Biochemist: The target is a bacterial dodecin domain-containing protein: MSTHINEGAVKIIEIIGISSKSFDDAIVQALSKASKTVKGITGFEVIRHMASVEDGKIKQYKVNLKLAFPVV

The starting nanobody, numbered sequentially like the target, is: EVQLQASGGGLVQAGGSLRLSCAASGRAFSEMIVAWFRQAPGKEREFVTAIIGNGGFISYTDSVKGRFTISRDNAKNTVYLEMNSLKPEDTAVYYCATVSSLSTVWLDTTEYYAYWGQGTQVTVSS

A model of the two together, with the target as the first chain:
Amino acid sequence: MSTHINEGAVKIIEIIGISSKSFDDAIVQALSKASKTVKGITGFEVIRHMASVEDGKIKQYKVNLKLAFPVV
Amino acid sequence: EVQLQASGGGLVQAGGSLRLSCAASGRAFSEMIVAWFRQAPGKEREFVTAIIGNGGFISYTDSVKGRFTISRDNAKNTVYLEMNSLKPEDTAVYYCATVSSLSTVWLDTTEYYAYWGQGTQVTVSS
């Protein structure tokens, strides 16, 4: 069964997750940090992948994502 | 390709405890979303809990909060579901599942999970 909201509202916030390891870890970092203050995160959508480059190598993996949670 | 194996179900009296295991193979486990769903007779699969990353994000459905705990052991590529204070309403076949990519995911929506383990039966007697 999905947590389908028949009536009500879902709030969206946009954040950038950052990781030295991978794009997937950047998503995890974003969710982990956001969950400390935002309760009830039920979904997310990746908007774009970005990277900082230094000396021809990726230094940071960045993911811009939207997080969804219900308005209570 | 990912293969999942759920185990640890059984018969237990109300108030009892069980630990389910979901073992994974085929890809890097530490970055996967792993979710538990359950299906009671005559009902659709419902979301129980999910863990993302090395435990950095965890979500529970309201009816199990405070009673169930999800965790993972990356050395064993295994996710655990510790179920305490079990009620007859927890009786169901429990499934573990994961996504193919971290692009768009509604955690409680089965359509976003590409890989599913075989179910393990949990029966809670009154």
């Amino acid at each position: 069964m999905s947590t389908h909201i028949n009536e009500g509202a879902v709030k969206i916030i946009e954040i950038i997750g950052i990781s030295s390891k991978s794009f997937d870890d950047a998503i995890v970092q974003a969710l982990s940090k956001a969950s400390k203050t935002v309760k009830g995160i039920t979904g997310f959508e990746v908007i774009r992948h970005m990277a900082s480059v230094e000396d021809g190598k990726i230094k940071q993996y960045k993911v811009n994502l939207k997080l969804a949670f219900p308005v209570v | 390709e990912v293969q999942l194996q759920a185990s640890g179900g059984g018969l237990v009296q109300a108030g009892g405890s069980l630990r389910l295991s979901c073992a994974a193979s085929g890809r890097a486990f530490s970055e996967m979303i792993v979710a538990w769903f359950r299906q009671a007779p005559g009902k659709e699969r419902e979301f129980v809990t999910a863990i993302i990353g090395n435990g950095g994000f965890i979500s529970y459905t309201d009816s199990v909060k405070g009673r169930f705990t999800i965790s993972r052991d990356n050395a064993k590529n295994t996710v655990y579901l510790e179920m305490n204070s079990l009620k007859p309403e927890d009786t169901a076949v429990y499934y573990c599942a994961t996504v193919s990519s971290l692009s768009t995911v509604w955690l409680d929506t089965t359509e976003y999970y590409a890989y599913w383990g075989q179910g393990t039966q949990v029966t809670v007697s009154s």

Structural biologist: Every structure and outcome here is computed from a model of the interface, not measured in an assay.

Biochemist: The first round combines binder mutations p.Gly53Tyr, p.Ser103Leu, p.Val105Phe and p.Asp108Arg. What do you anticipate for binding?

Structural biologist: In CDR3, Ser103 and Val105 form backbone hydrogen bonds with target strand residues Val46 and Phe44, while Gly53 and Asp108 only graze the target. I predict a steep decline. No credible pose emerges; added bulk may disrupt the strand pairing.

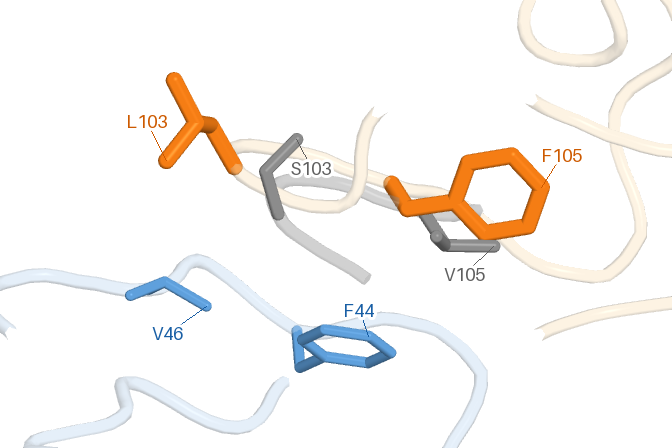
Mutations p.Ser103Leu and p.Val105Phe by target Phe44 and Val46, with old side chains gray, new ones orange and target residues blue. Here and below, any dashes link polar atoms that lie close in one sampled model; the text follows the consensus of the predictions, so the two can differ.

Biochemist: Rate p.Ile33Leu with p.Asp108Ser as positive, negative or null for affinity.

Structural biologist: Ile33, in CDR1, rests against target Phe44, and Asp108 brushes target Thr3. The prediction is positive, so this becomes the parent. Neither new residue makes a lasting contact, but binder Ile52 moves from target Leu31 to Val28 and Phe44. The benefit may be indirect.

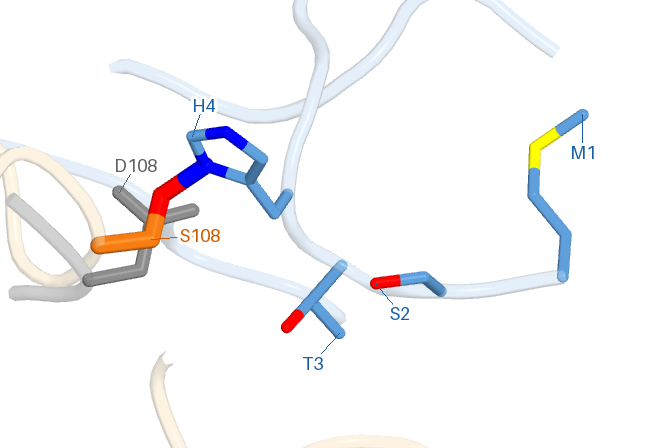
Mutation p.Asp108Ser near target Met1, Ser2, Thr3 and His4.

Biochemist: Would skipping p.Gly56Arg with p.Thr104Arg mean missing a better binder?

Structural biologist: Gly56, in CDR2, hydrogen-bonds through its backbone to target Ser32; Thr104 skims target Phe44 and Glu45. Yes, predicted binding improves, and both carry forward. Arg56 forms a salt bridge with target Asp25 and leans on Val28, which binder Ile52 releases. Arg104 lies against target Glu45. Positive charge plausibly suits these acidic surroundings.

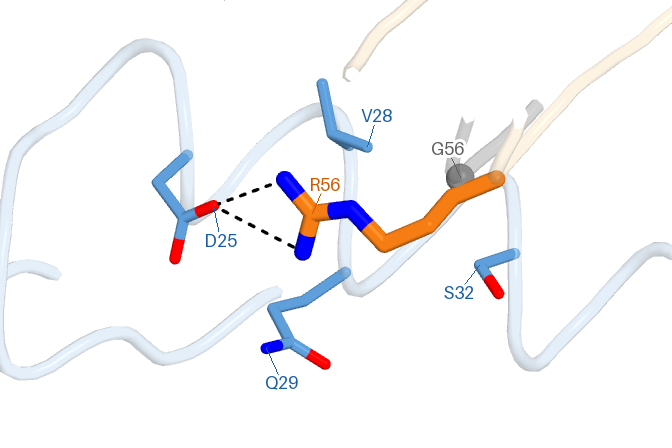
Mutation p.Gly56Arg with target Asp25, Val28, Gln29 and Ser32.

Biochemist: Is combining p.Glu31Thr, p.Met32Lys, p.Ser103Phe and p.Thr109Glu good or bad news?

Structural biologist: Glu31 sits near the like-charged target Asp25, Ser103 pairs with target Val46, and Met32 and Thr109 have no stable contacts. Good news, the model says, and this is the new parent. Thr31 removes the likely repulsion, and Lys32 forms a salt bridge with target Asp24. Phe103 keeps the backbone bond while covering target Val46 and His49; Glu109 stays free. Charge matching and packing could both contribute.

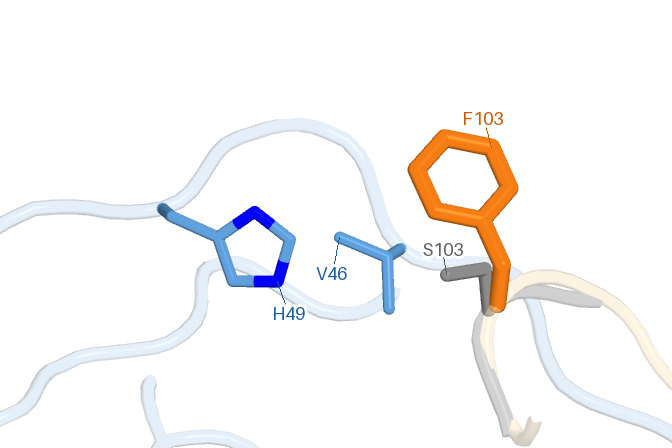
Mutation p.Ser103Phe with target Val46 and His49.

Biochemist: How does p.Arg56Gly with p.Leu107Val compare with the parent?

Structural biologist: Arg56 engages target Asp25, Val28 and Ser32, while Leu107 contacts target Thr42 and bonds to its backbone. Predicted affinity closely matches the parent, which stays. Val107 keeps both interactions. The salt bridge goes, but the pose shifts, bringing binder Thr31 against target Asp24 and Asp25. That may compensate, and Arg56 appears dispensable.

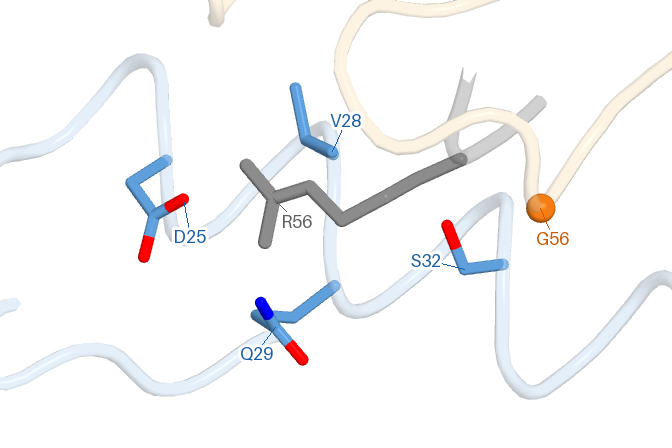
Mutation p.Arg56Gly with target Asp25, Val28, Gln29 and Ser32.

Biochemist: What would p.Arg56Met, p.Arg104His, p.Val105Asn and p.Trp106Leu do to binding strength?

Structural biologist: The arginines meet target Asp25 and Glu45, Val105 sits on target Phe44, and Trp106 covers target Thr42, Gly43 and Ala68. They probably weaken it greatly. The model finds no reliable pose, perhaps because charge and nonpolar surface are lost together.

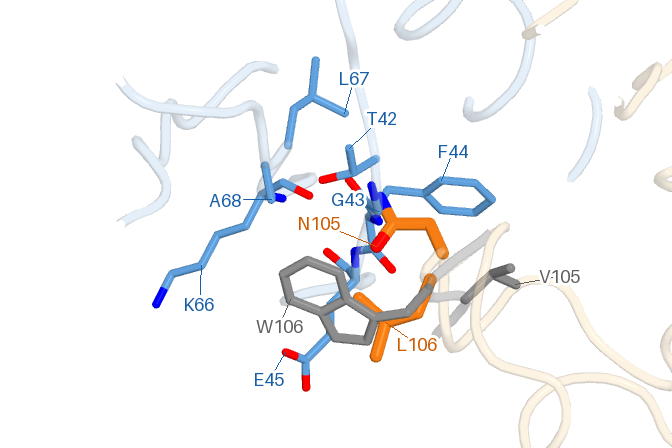
Mutations p.Trp106Leu and p.Val105Asn, overlaid on the parent's pose, near target Thr42, Gly43, Phe44 and Ala68.

Biochemist: What outcome do you expect from p.Trp106Tyr with p.Leu107Val?

Structural biologist: Both residues touch target Thr42, with Trp106 extending over Gly43 and Ala68. I expect a large decline. Tyr106 retains Gly43 and Ala68 but loses Thr42, while Val107 keeps its contacts. Since Val107 appears earlier in a neutral variant, suspicion falls on tyrosine, whose single ring may cover too little.

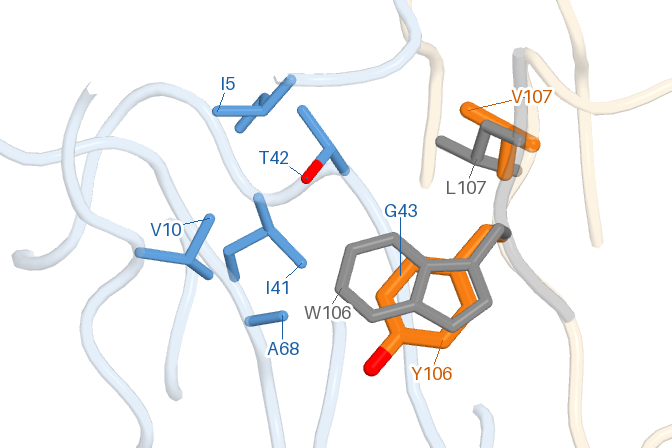
Mutations p.Trp106Tyr and p.Leu107Val near target Thr42, Gly43 and Ala68.

Biochemist: How do you rate p.Leu33Val, p.Gly53Ala, p.Ser59Trp and p.Leu107Tyr together?

Structural biologist: The first three positions lightly touch target Phe44, Val28 and Ile41, respectively, and Leu107 pairs with target Thr42. Strongly negative, most likely. No convincing complex forms in the model. Large aromatics might crowd the area around Ile41 and Thr42, though no mutation is isolated.

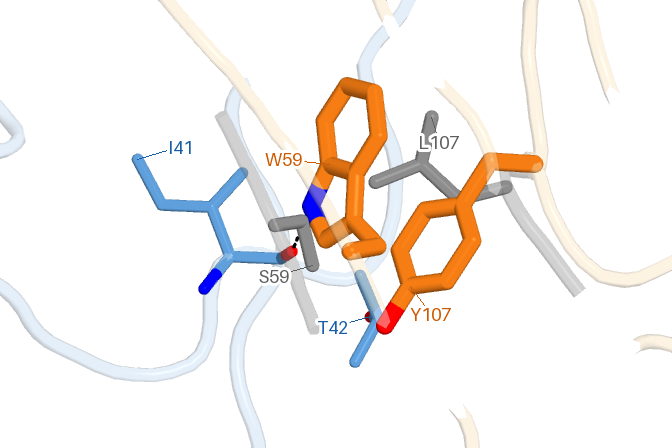
Mutations p.Leu107Tyr and p.Ser59Trp near target Ile41 and Thr42.

Biochemist: Does p.Leu102Phe with p.Leu107Ile earn a place on the panel?

Structural biologist: Leu102 lies between the target's helix at Asp24 and its strand at Phe44; Leu107 sits on target Thr42. No, predicted binding declines. Phe102 adds target Ile27 and Val28, and Ile107 keeps its contacts, but binder Ile52 trades target Phe44 for Leu31. The ring may displace its neighbor, so extra contact need not help.

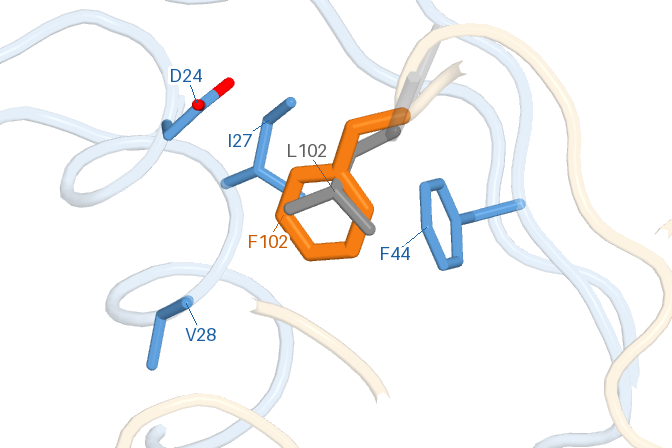
Mutation p.Leu102Phe with target Asp24, Ile27, Val28 and Phe44.

Biochemist: What is the news on p.Ile52Trp, p.Leu102Phe, p.Phe103Leu and p.Leu107Tyr?

Structural biologist: Ile52 and Leu102 share target Phe44, Phe103 covers target Val46 and His49, and Leu107 meets target Thr42. The prediction is very bad news, with no trustworthy pose. Two larger rings beside Phe44 could overfill the space between helix and strand.

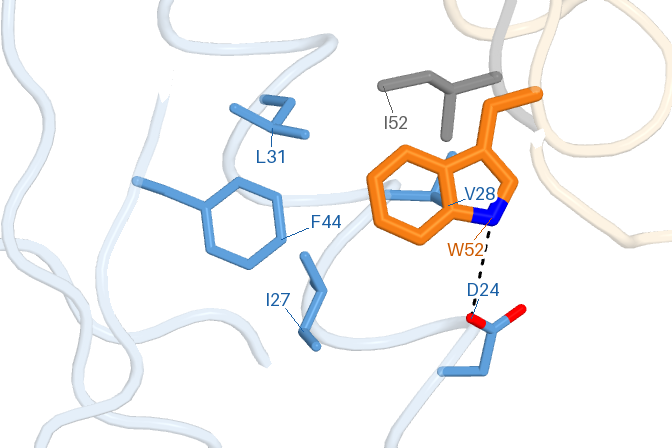
Mutation p.Ile52Trp near target Asp24, Ile27, Val28, Leu31 and Phe44.

Biochemist: How does p.Arg56Ser with p.Leu102Arg measure up to the parent?

Structural biologist: Arg56 bridges to target Asp25, and Leu102 touches target Asp24 and Phe44. It falls far short in predicted affinity. Ser56 keeps only the bond to target Ser32. Arg102 gains a salt bridge with Asp24, but both it and binder Ile52 lose Phe44. Charge probably cannot replace nonpolar packing here.

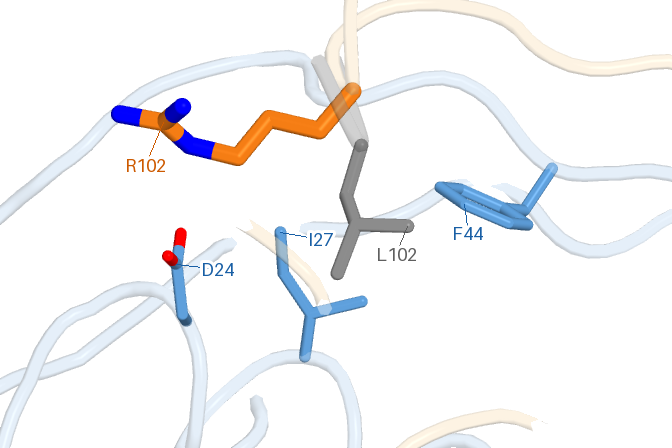
Mutation p.Leu102Arg with target Asp24, Ile27 and Phe44.

Biochemist: What, if anything, would p.Val105Ser with p.Glu109Leu do to binding?

Structural biologist: Val105 meets target Phe44 through backbone and side chain, whereas Glu109 has no regular partner. They probably weaken it. Ser105 keeps both interactions, Leu109 stays free, and binder Asp62 and Ser108 even reach the target's N-terminus. The contacts don't explain the loss, though serine offers the ring less nonpolar surface.

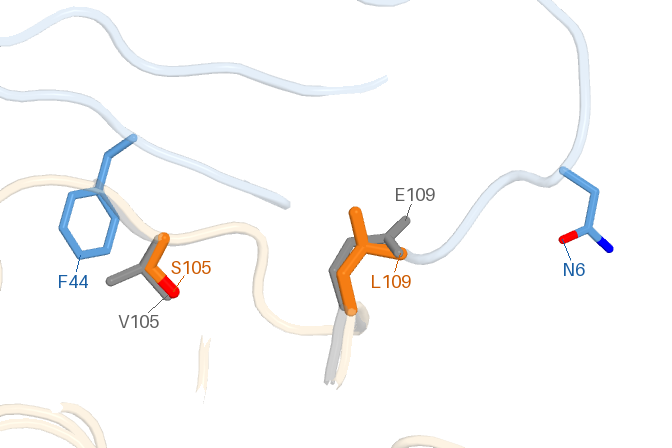
Mutations p.Val105Ser and p.Glu109Leu with target Asn6 and Phe44.

Biochemist: What do you anticipate from p.Gly53Ile, p.Arg56Ala, p.Val105Lys and p.Trp106Ala?

Structural biologist: Gly53 and Arg56 face the target helix at Val28, while Val105 and Trp106 cover its strand from Thr42 to Phe44. I predict a severe decline. The binder finds no settled position. Removing the indole and placing a charge against Phe44 are both plausible causes.

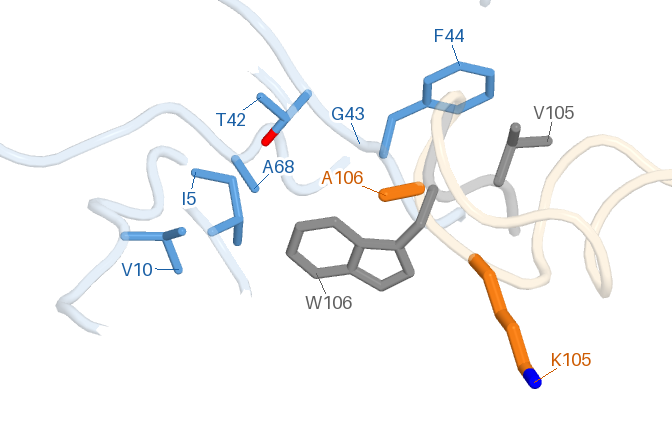
Mutations p.Trp106Ala and p.Val105Lys, overlaid on the parent's pose, near target Thr42, Gly43, Phe44 and Ala68.

Biochemist: Rate p.Phe103Gly with p.Leu107Phe for affinity.

Structural biologist: Phe103 lies over target Val46 and His49, and Leu107 over target Thr42. Negative, most likely. Both backbone bonds survive, and Phe107 spreads from target Ile41 to Phe44. However, Gly103 gives up the side-chain packing, and binder Ile52 leaves Phe44. Those losses, or glycine's flexibility, may outweigh the gain.

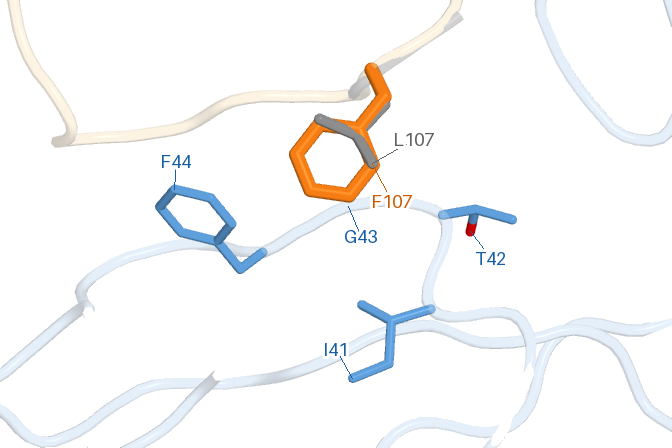
Mutation p.Leu107Phe with target Ile41, Thr42, Gly43 and Phe44.

Biochemist: Would leaving out p.Phe57Arg with p.Arg104Trp cost us a better binder?

Structural biologist: Phe57, in CDR2, nestles against target Leu31, Ser35 and Ile41; Arg104 adjoins target Glu45. No, modelled binding drops sharply, leaving no dependable pose. The swap probably mismatches both sites, offering charge to a largely nonpolar patch and an aromatic to an acid.

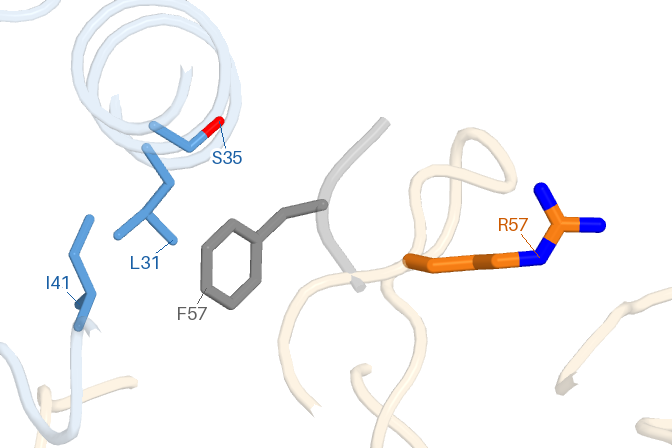
Mutation p.Phe57Arg, overlaid on the parent's pose, near target Leu31, Ser35 and Ile41.

Biochemist: Is p.Arg104Lys with p.Leu107Lys good news, bad news or neither?

Structural biologist: These residues meet the target strand at Glu45 and Thr42, respectively. Very bad news, by prediction: the complex is no longer placed with confidence. Lys104 preserves the charge, so I suspect Lys107, which puts a charge where leucine provides nonpolar contact.

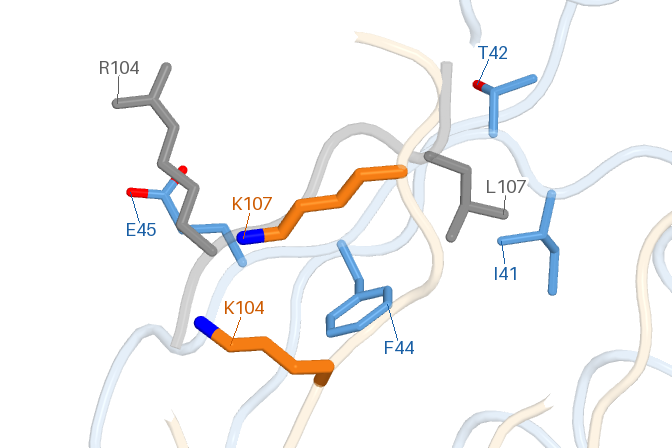
Mutations p.Leu107Lys and p.Arg104Lys, overlaid on the parent's pose, near target Ile41, Thr42, Phe44 and Glu45.

Biochemist: Where does p.Phe57Leu with p.Leu102Ala stand against the parent?

Structural biologist: Phe57 covers target Leu31, Ser35 and Ile41, and Leu102 spans target Asp24 and Phe44. Its predicted affinity is far lower, without a clear pose. Both replacements are nonpolar but smaller, so they may leave gaps.

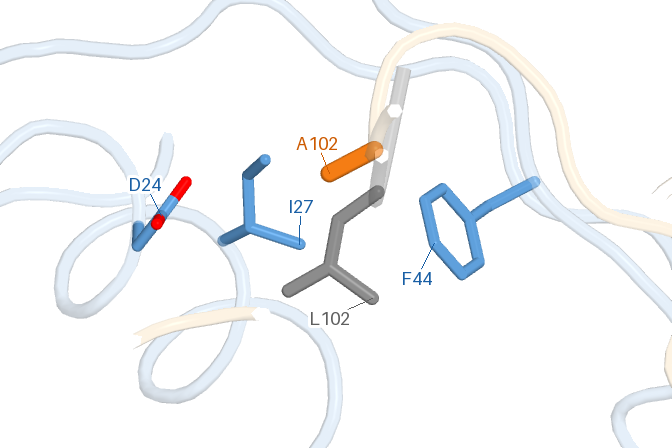
Mutation p.Leu102Ala near target Asp24, Ile27 and Phe44.

Biochemist: What effect on binding do you expect from p.Val105Glu with p.Ser108Thr?

Structural biologist: Val105 rests on target Phe44, and Ser108 just reaches target Ser2. I expect them to weaken it greatly. No firm pose appears. The threonine change is mild and peripheral, so a carboxylate against the aromatic ring is the likelier cause.

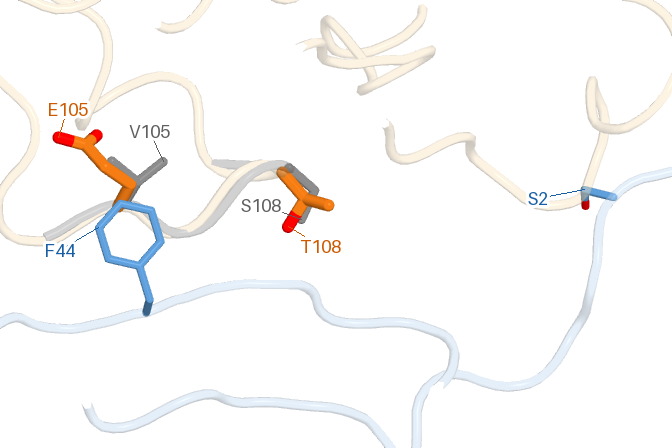
Mutations p.Val105Glu and p.Ser108Thr near target Ser2 and Phe44.

Biochemist: What outcome would p.Arg56Ser with p.Leu107Arg give?

Structural biologist: Arg56 contacts target Asp25, Val28 and Ser32, and Leu107 pairs with target Thr42. The model gives a large decline and no believable pose. Losing Arg56 is tolerated in the glycine variant, so charge at 107 is again suspect, although serine may contribute.

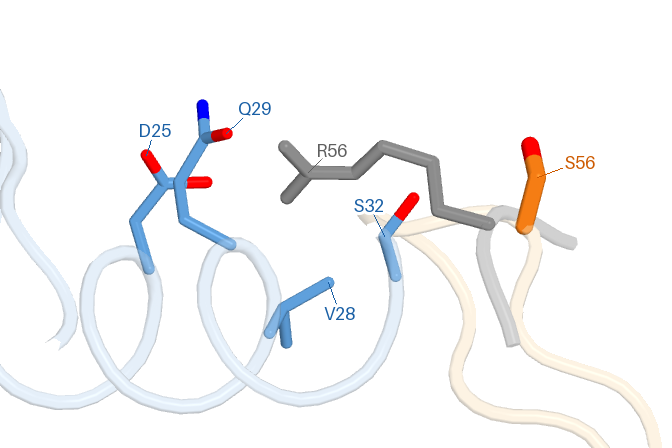
Mutation p.Arg56Ser, overlaid on the parent's pose, near target Asp25, Val28, Gln29 and Ser32.

Biochemist: Which design comes out best overall?

Structural biologist: The parent from round four, carrying p.Glu31Thr, p.Met32Lys, p.Ile33Leu, p.Gly56Arg, p.Ser103Phe, p.Thr104Arg, p.Asp108Ser and p.Thr109Glu. It is predicted to bind far better than the starting nanobody, with moderate confidence in the interface.

Its sequence is: EVQLQASGGGLVQAGGSLRLSCAASGRAFSTKLVAWFRQAPGKEREFVTAIIGNGRFISYTDSVKGRFTISRDNAKNTVYLEMNSLKPEDTAVYYCATVSSLFRVWLSETEYYAYWGQGTQVTVSS

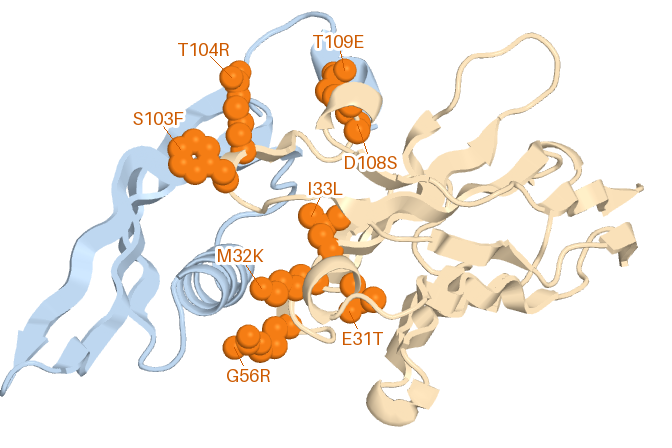
The final complex, with the target pale blue, the binder pale orange and side chains that differ from the start as orange spheres.

Biochemist: So what does this target want from a binder?

Structural biologist: The predictions favor a CDR3 that pairs with the target's strand, through backbone bonds from binder positions 103, 105 and 107 to Val46, Phe44 and Thr42. In side chains, they favor phenylalanine at 103, valine at 105, tryptophan at 106 and an aliphatic residue such as leucine at 107. Binder Ile52 and Leu102 supply medium-sized nonpolar groups against target Phe44, while binder Phe57 covers target Leu31, Ser35 and Ile41.

Positive charge appears to suit binder positions 32, 56 and 104, facing target Asp24, Asp25 and Glu45, although Arg56 seems optional. The predictions argue against charge at binder positions 57, 102, 105 and 107, against shrinking Phe57 or Trp106, and against crowding 52 and 102 with rings. Because every round combines mutations, each of these preferences remains an inference.